Researcher: This site mixes exposed hydrophobic side chains with lysines and arginines, so a binder must bury the greasy parts without stranding the charges. The target is UPF0102 protein A3F87_01525 from unclassified Candidatus Omnitrophota, and the binder is an antibody Fv, numbered sequentially along each chain.

Target: MGNKELGDLGEKHAARSLVLKGYSLLARKFRCRFGEIDIIALDKGTLVFIEVRSRSDEEYGLPYETINHRKRQHIRRVATAFQMKYGLLDHDSRFDCVSVIFDKNGNLKDMELIKDAFWS

Starting binder: VH: EVQLVESGGGLVQPGGSLRLSCAASGFTFSSSGMNWVRQAPGKGLEWVSYISGSSSYIYYADSVKGRFTISRDNAKNSLYLQMNSLRAEDTAVYYCARWGMIIDSSNNLTAENYWGQGTLVTVSS VL: DIVMTQSPLSLPVTPGEPASISCRSSQSLLYSDGKLQPDWYLQKPGQSPQLLIYLNSNRFSGVPDRFSGSGSGTDFTLKISRVEAEDVGVYYCMQAWDSPTFGQGTRLEIK

Co-folded model of the target and the binder:
Amino acid sequence: MGNKELGDLGEKHAARSLVLKGYSLLARKFRCRFGEIDIIALDKGTLVFIEVRSRSDEEYGLPYETINHRKRQHIRRVATAFQMKYGLLDHDSRFDCVSVIFDKNGNLKDMELIKDAFWS
Amino acid sequence: EVQLVESGGGLVQPGGSLRLSCAASGFTFSSSGMNWVRQAPGKGLEWVSYISGSSSYIYYADSVKGRFTISRDNAKNSLYLQMNSLRAEDTAVYYCARWGMIIDSSNNLTAENYWGQGTLVTVSS
Amino acid sequence: DIVMTQSPLSLPVTPGEPASISCRSSQSLLYSDGKLQPDWYLQKPGQSPQLLIYLNSNRFSGVPDRFSGSGSGTDFTLKISRVEAEDVGVYYCMQAWDSPTFGQGTRLEIK
């Protein structure tokens, strides 16, 4: 399975898992001139911007604990664009990360939701 | 009932100053971003400035940067626009306005859209 | 700033007939699901602007179903299926993706 296909599959699993956890999805692959956010959702009235990180079990061992500074800057710019568009700049928001691990056959092996996953 | 009531408009000479006020009621003002929008006589709408509920985000149209200052007093449910170095092209009806979304703890979205009746500012010698 | 360009600027309409107002943005307002978003406002004579359409063609509370919005990319349309006398006024499209900007307005009049 190619990297794009793995990423797309990971986003589908993440989206389904988030709904089962009580999130309400607002958008997937939200784009503006500053970049893209994988999933935007609501969780108990909080606006949540979500990065999905997919990998195979054969690549397991690299940590997903941090998102680099440049990636965080892009995500914040895209989130601000969304919030300005919908008049939500004053609304409580956070960034979550979903780590998705597949086995060699492309089956879901593990998934972890990390709420409030990075600093500004 | 939501109400936005502008005041402080009037006649002022070029280079002069004027302070507009907007009294708000009927919604949670302190958590609501607010806008000033102006409309020159016989012309269209022009956005002027925005301030967030906490005042953490403040934006101005290029035409007014450095001359106008938006502010708010959440304890008085009031929005202000301090206008300095006024020019003839600043002549307009000035509206305060709220547009945006409210999200409740059950993830329901409600659109808000409130406009005052406006206050006229005339900049003329 | 994103420029919103409306056409026509003047729109005389016979009551009961449809009307259509176009709005073009200088940059795409598209997000990933392909849905687009100027808001549409009506300013009736002597009144403040009132919201008609928001978020991908949603009608605001109390807006009659004869009003509809559509479009994608840079091209957007407000349609009124049957114009009524109370529909007279100036129509504005507005984006708030960047600093808010309005179209020039379209004056709808009964002829």

Modeller: All structures and binding outcomes here are computed predictions, not assay measurements.

Researcher: Light K35, in CDR-L1, has no steady target contact. Is predicted binding weaker or stronger with K35H?

Modeller: Much weaker. The model cannot place this variant reliably, and the contacts don't explain why.

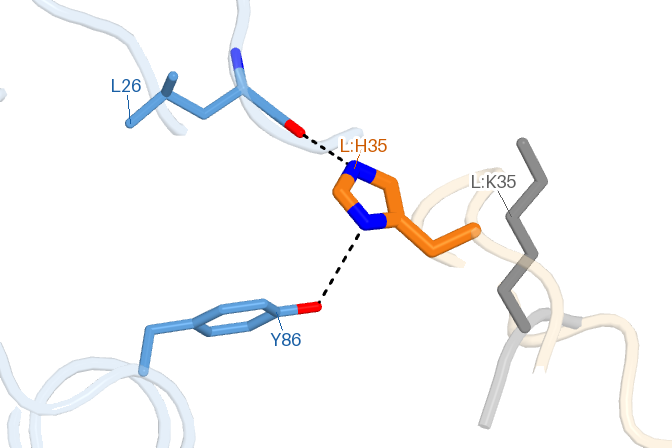
Light K35H near target L26 and Y86, with the old side chain gray, the new one orange and the target blue. Only one of the repeated predictions is pictured each time, with dashes for its possible hydrogen bonds; the text follows the consensus of the predictions, so the two can differ.

Researcher: Heavy M101, in CDR-H3, lies against target Y86 and L88 and hydrogen-bonds to Y86, backbone to backbone. Light W97, in CDR-L3, covers target F30, C32 and K85. What is predicted for heavy M101N with light W97G?

Modeller: Decline. The pose becomes uncertain. Both mutations remove hydrophobic surface, so either could be responsible.

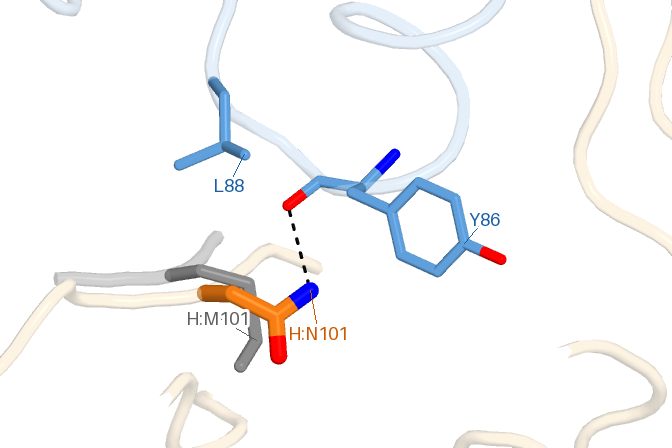
Heavy M101N with target Y86 and L88.

Researcher: Is binding predicted to improve with heavy M101L alone, beside the same target Y86 and L88?

Modeller: No, it is far worse, with no dependable pose. Branched leucine may fit this arrangement less easily than flexible methionine.

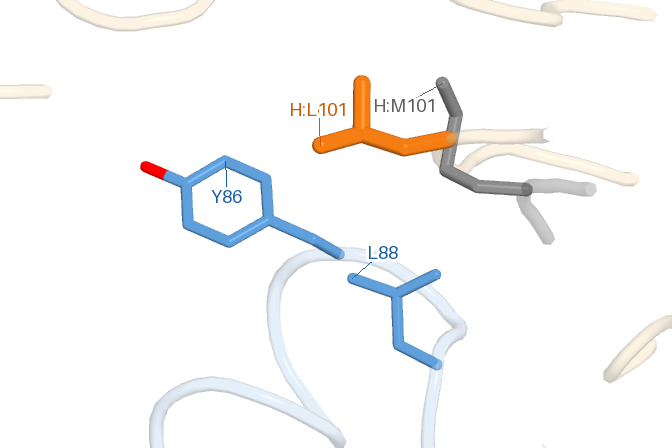
Heavy M101L with target Y86 and L88.

Researcher: Heavy I103 nestles among target L42, G45, L88 and H91. Light S32 touches target K29 and hydrogen-bonds to the backbone there and at R28. Would heavy I103Y with light S32Y improve our predicted hit?

Modeller: No, a large setback. No clear pose emerges. Tyrosine could crowd either site.

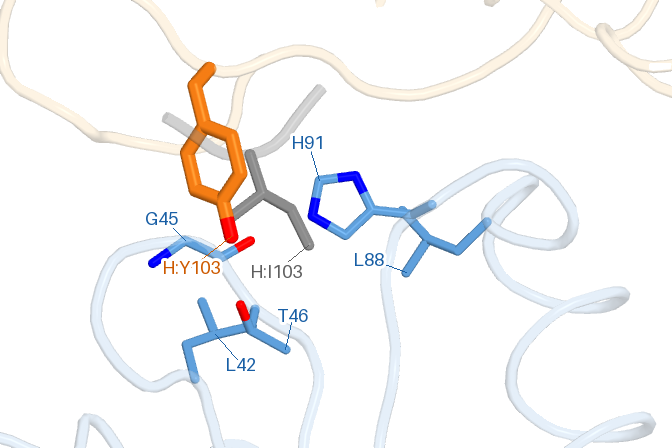
Heavy I103Y superimposed on the earlier pose, with target L42, G45, L88 and H91.

Researcher: Light A96, in CDR-L3, only grazes target M84 and K85. Is A96V expected to enhance or reduce affinity?

Modeller: To reduce it sharply. The placement is unreliable, leaving no contacts to interpret.

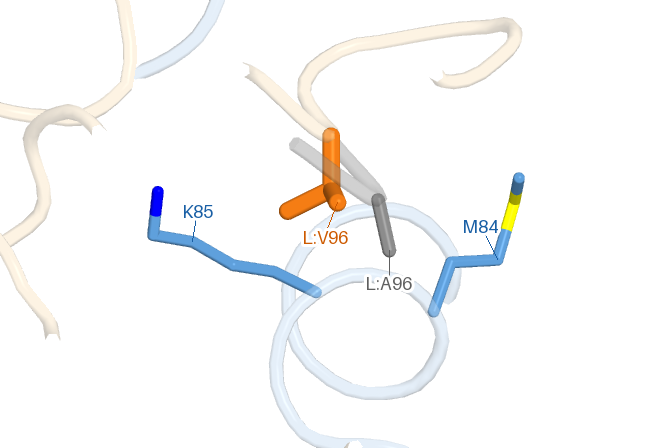
Light A96V with target M84 and K85.

Researcher: Now light A96V comes with light P100L, replacing a proline that has no steady contact. Weaker or stronger in the prediction?

Modeller: Stronger, making this the best design so far. Light V96 meets target F30, A81 and K85, while light L100 also leans on K85. Light W97 trades target F30 for R33. Since valine alone loses, replacing the proline may let the loop accommodate it, though P100L is untested alone.

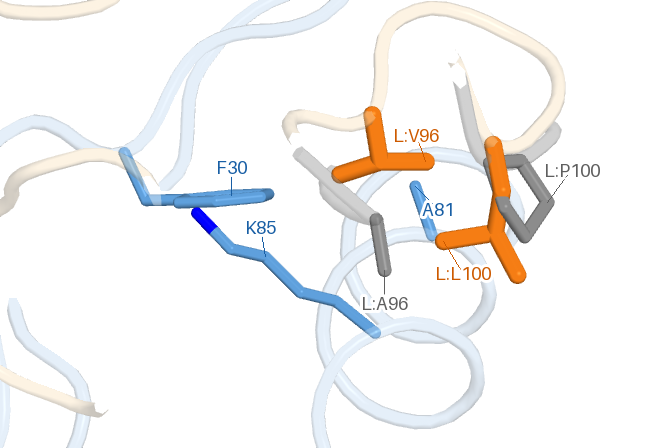
Light A96V and P100L on the new pose, with target F30, A81 and K85.

Researcher: With both carried forward, heavy M101 still rests on target Y86 and L88. A verdict on the predicted effect of M101R?

Modeller: Decline, and a steep one. The pose is unresolved. Arginine probably puts an unwelcome charge against hydrophobic side chains, near target K85.

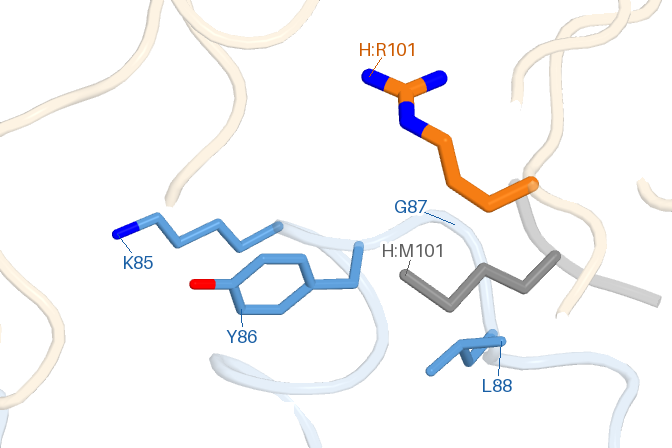
Heavy M101R with target K85, Y86, G87 and L88.

Researcher: Heavy Y50, in CDR-H2, touches target M84 and L89, and light W97 now touches target C32 and R33. Does heavy Y50F with light W97I bind better in the model?

Modeller: No, far worse. Heavy F50 keeps only target L89, and light I97 just brushes target C32. Losing the broad tryptophan ring may matter, but the mutations aren't separated.

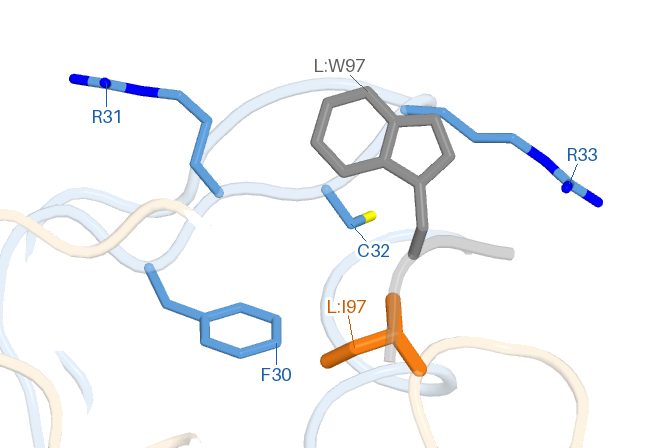
Light W97I with target F30, R31, C32 and R33.

Researcher: Heavy Y50 still spans target M84 and L89, and light L100 leans on target K85. Would heavy Y50L with light L100F be a predicted upgrade?

Modeller: No, a lateral change, so neither is kept. Heavy L50 loses target L89, and light F100 moves from target K85 to M84, which light V96 also reaches. Gains and losses may cancel.

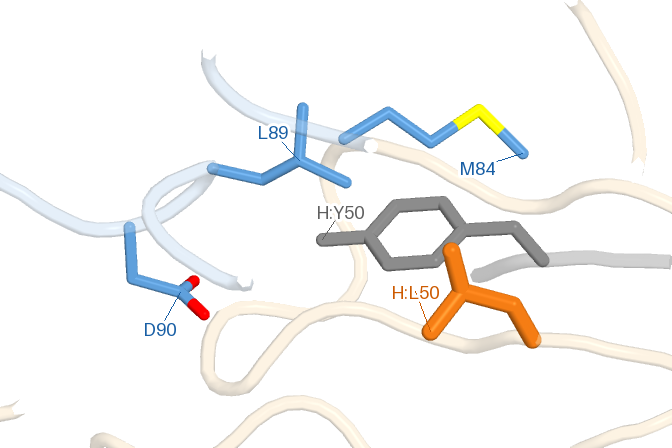
Heavy Y50L with target M84, L89 and D90.

Researcher: Heavy D104 skims target K44 and G45, and light M94 skims target K85. Should heavy D104A with light M94T enhance or reduce affinity?

Modeller: It is expected to reduce it greatly, and the pose is indeterminate. Such faint contacts don't explain that, though either residue might support its loop's shape.

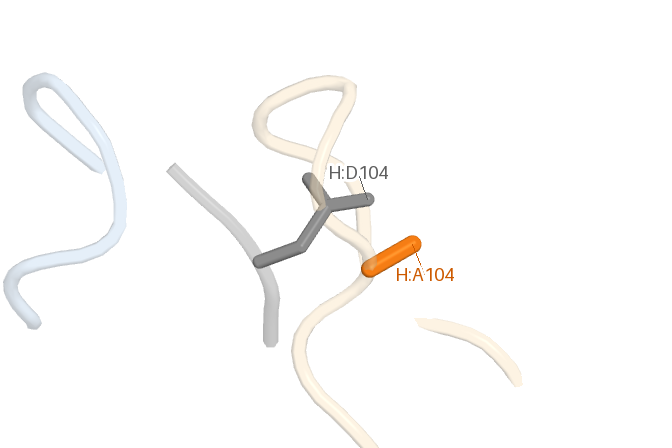
Heavy D104A, with no target residue close enough to draw.

Researcher: Heavy M101L returns, against target Y86 and L88, now with light V96 and L100 present. Is predicted binding weaker or stronger?

Modeller: Stronger, and it becomes the best design so far. Leucine keeps methionine's contacts and backbone hydrogen bond. Light D39 gains a salt bridge to target K85 and contact with Y86. The altered CDR-L3 may seat the binder so that leucine now fits.

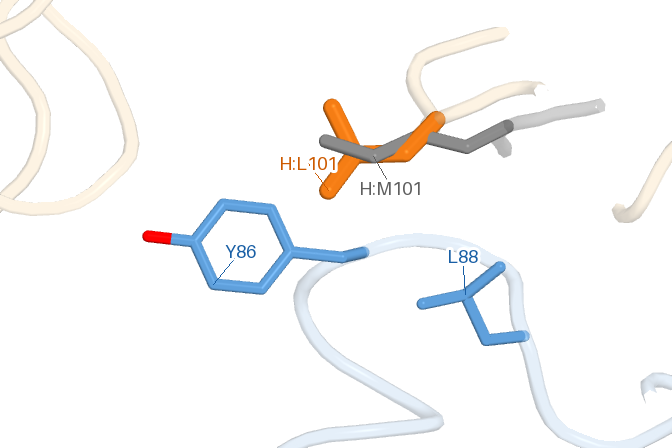
Heavy M101L with target Y86 and L88.

Researcher: Heavy G53 hydrogen-bonds through its backbone to target D90, and light V96 sits among target F30, A81 and K85. Your prediction for heavy G53Y with light V96K?

Modeller: Decline, a large one. The binder shifts. Heavy Y53 touches target L89 and D90, but heavy positions 53 and 54 lose their hydrogen bonds to D90. Light K96 lies against target K85 and Y86. Either added bulk or charge repulsion could be the cause.

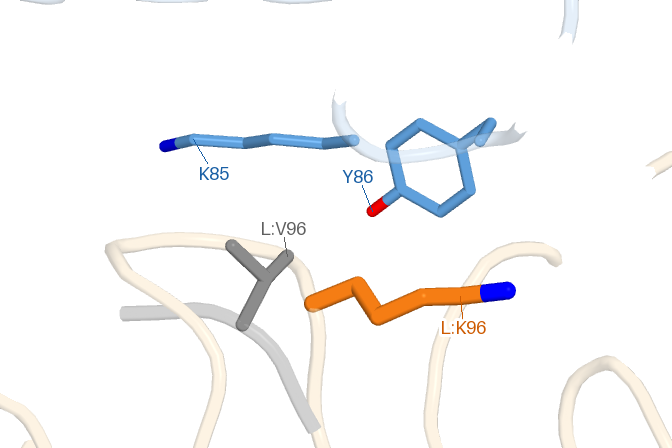
Light V96K on the new pose, with target K85 and Y86.

Researcher: Heavy G100 lightly touches target Y86 and G87, as light P38 does target K85. Is heavy G100Y with light P38Q predicted to bind better?

Modeller: No, much worse. The model finds no trustworthy pose. Glycine and proline both shape loops, so either replacement might distort one.

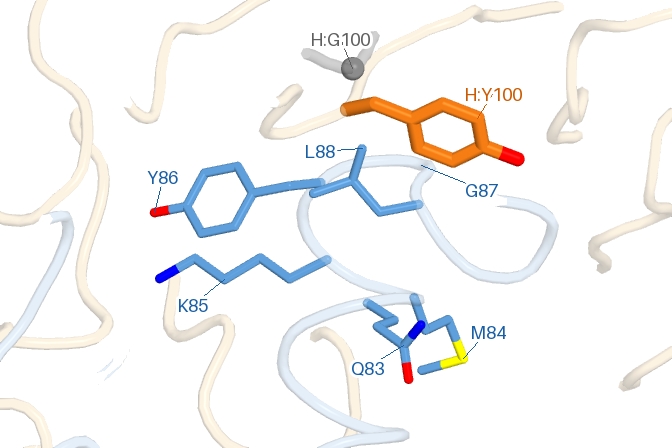
Heavy G100Y superimposed on the earlier pose, with target residues Q83 through L88.

Researcher: Heavy L101 contacts target Y86 and L88, and light V96 contacts target F30, A81 and K85. Would heavy L101R with light V96L improve on the best design so far?

Modeller: No, a major predicted setback, with the placement in doubt. Arginine already loses alone at heavy 101, so this says little about light L96.

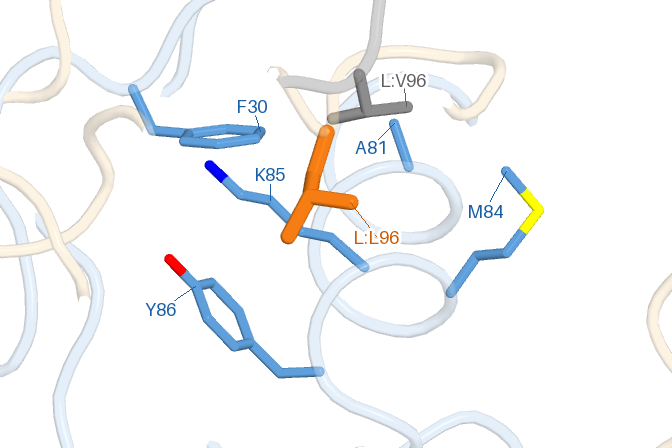
Light V96L superimposed on the earlier pose, with target F30, A81, M84, K85 and Y86.

Researcher: Light K35 now shares a backbone hydrogen bond with target K29. Is K35H expected to enhance or reduce affinity here?

Modeller: Neither, so it isn't kept. Histidine retains that bond, adds one to the backbone of target R31 and touches K29. Light D33 gains a salt bridge with target K29 but approaches the like-charged target D8, perhaps offsetting the benefit.

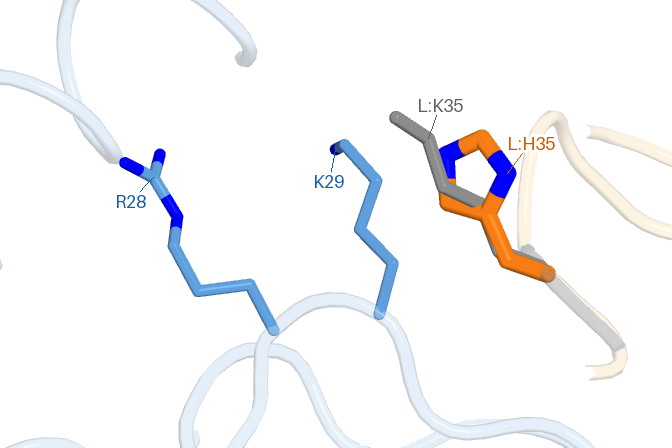
Light K35H with target R28 and K29.

Researcher: Heavy L109, in CDR-H3, touches target L26, and light K35 still bonds to target K29. Weaker or stronger, as modelled, with heavy L109I and light K35H?

Modeller: Stronger, and both are kept. Heavy I109 lies against target L42 instead, while light H35 only grazes target R28, K29 and R31. Since K35H alone is neutral in this background, isoleucine's fit probably helps, by itself or together with histidine.

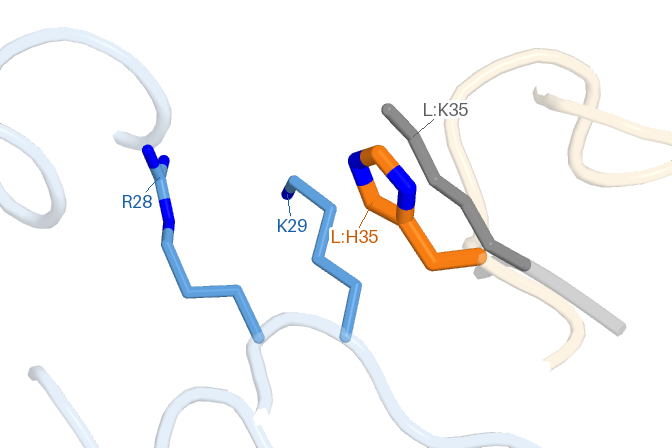
Light K35H, from the paired variant, with target R28 and K29.

Researcher: Which design is best overall?

Modeller: That one, with heavy M101L and L109I and light K35H, A96V and P100L. It is predicted to bind far better than the start, with a confidently modelled interface.

Its sequence: VH: EVQLVESGGGLVQPGGSLRLSCAASGFTFSSSGMNWVRQAPGKGLEWVSYISGSSSYIYYADSVKGRFTISRDNAKNSLYLQMNSLRAEDTAVYYCARWGLIIDSSNNITAENYWGQGTLVTVSS VL: DIVMTQSPLSLPVTPGEPASISCRSSQSLLYSDGHLQPDWYLQKPGQSPQLLIYLNSNRFSGVPDRFSGSGSGTDFTLKISRVEAEDVGVYYCMQVWDSLTFGQGTRLEIK

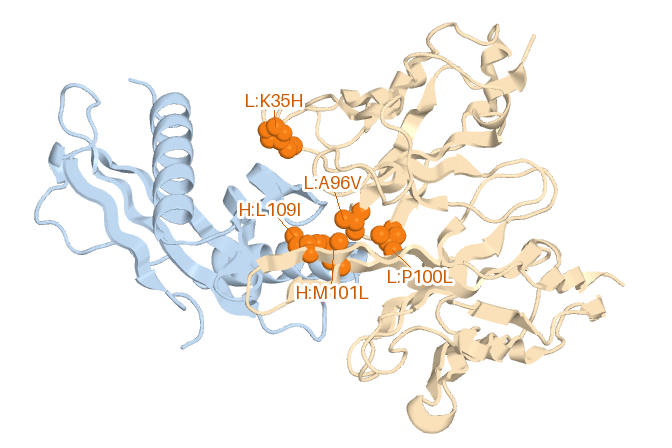
The final complex, with the target pale blue, the binder pale orange and the changed side chains as orange spheres.

Researcher: What does this target want from a binder?

Modeller: The predictions favor aliphatic side chains at heavy 101, 103 and 109, covering target Y86, L88 and L42, with heavy N107 hydrogen-bonding nearby. Heavy Y50, Y57 and Y59 cover target M84 and L89, while the small heavy G53 and S54 bond to D90.

They also favor light V96 and L100 together around target K85, light W97 against target C32 and R33, and aspartates at light 33, 39 and 98 pairing with target lysines and arginine.

They disfavor arginine at heavy 101 and, less certainly because those mutations come in pairs, lysine at light 96, a smaller residue at light 97, and tyrosine at heavy 53, 100 or 103. Even conservative mutations need judging in context, since heavy M101L hurts predicted binding in one design and helps it in another.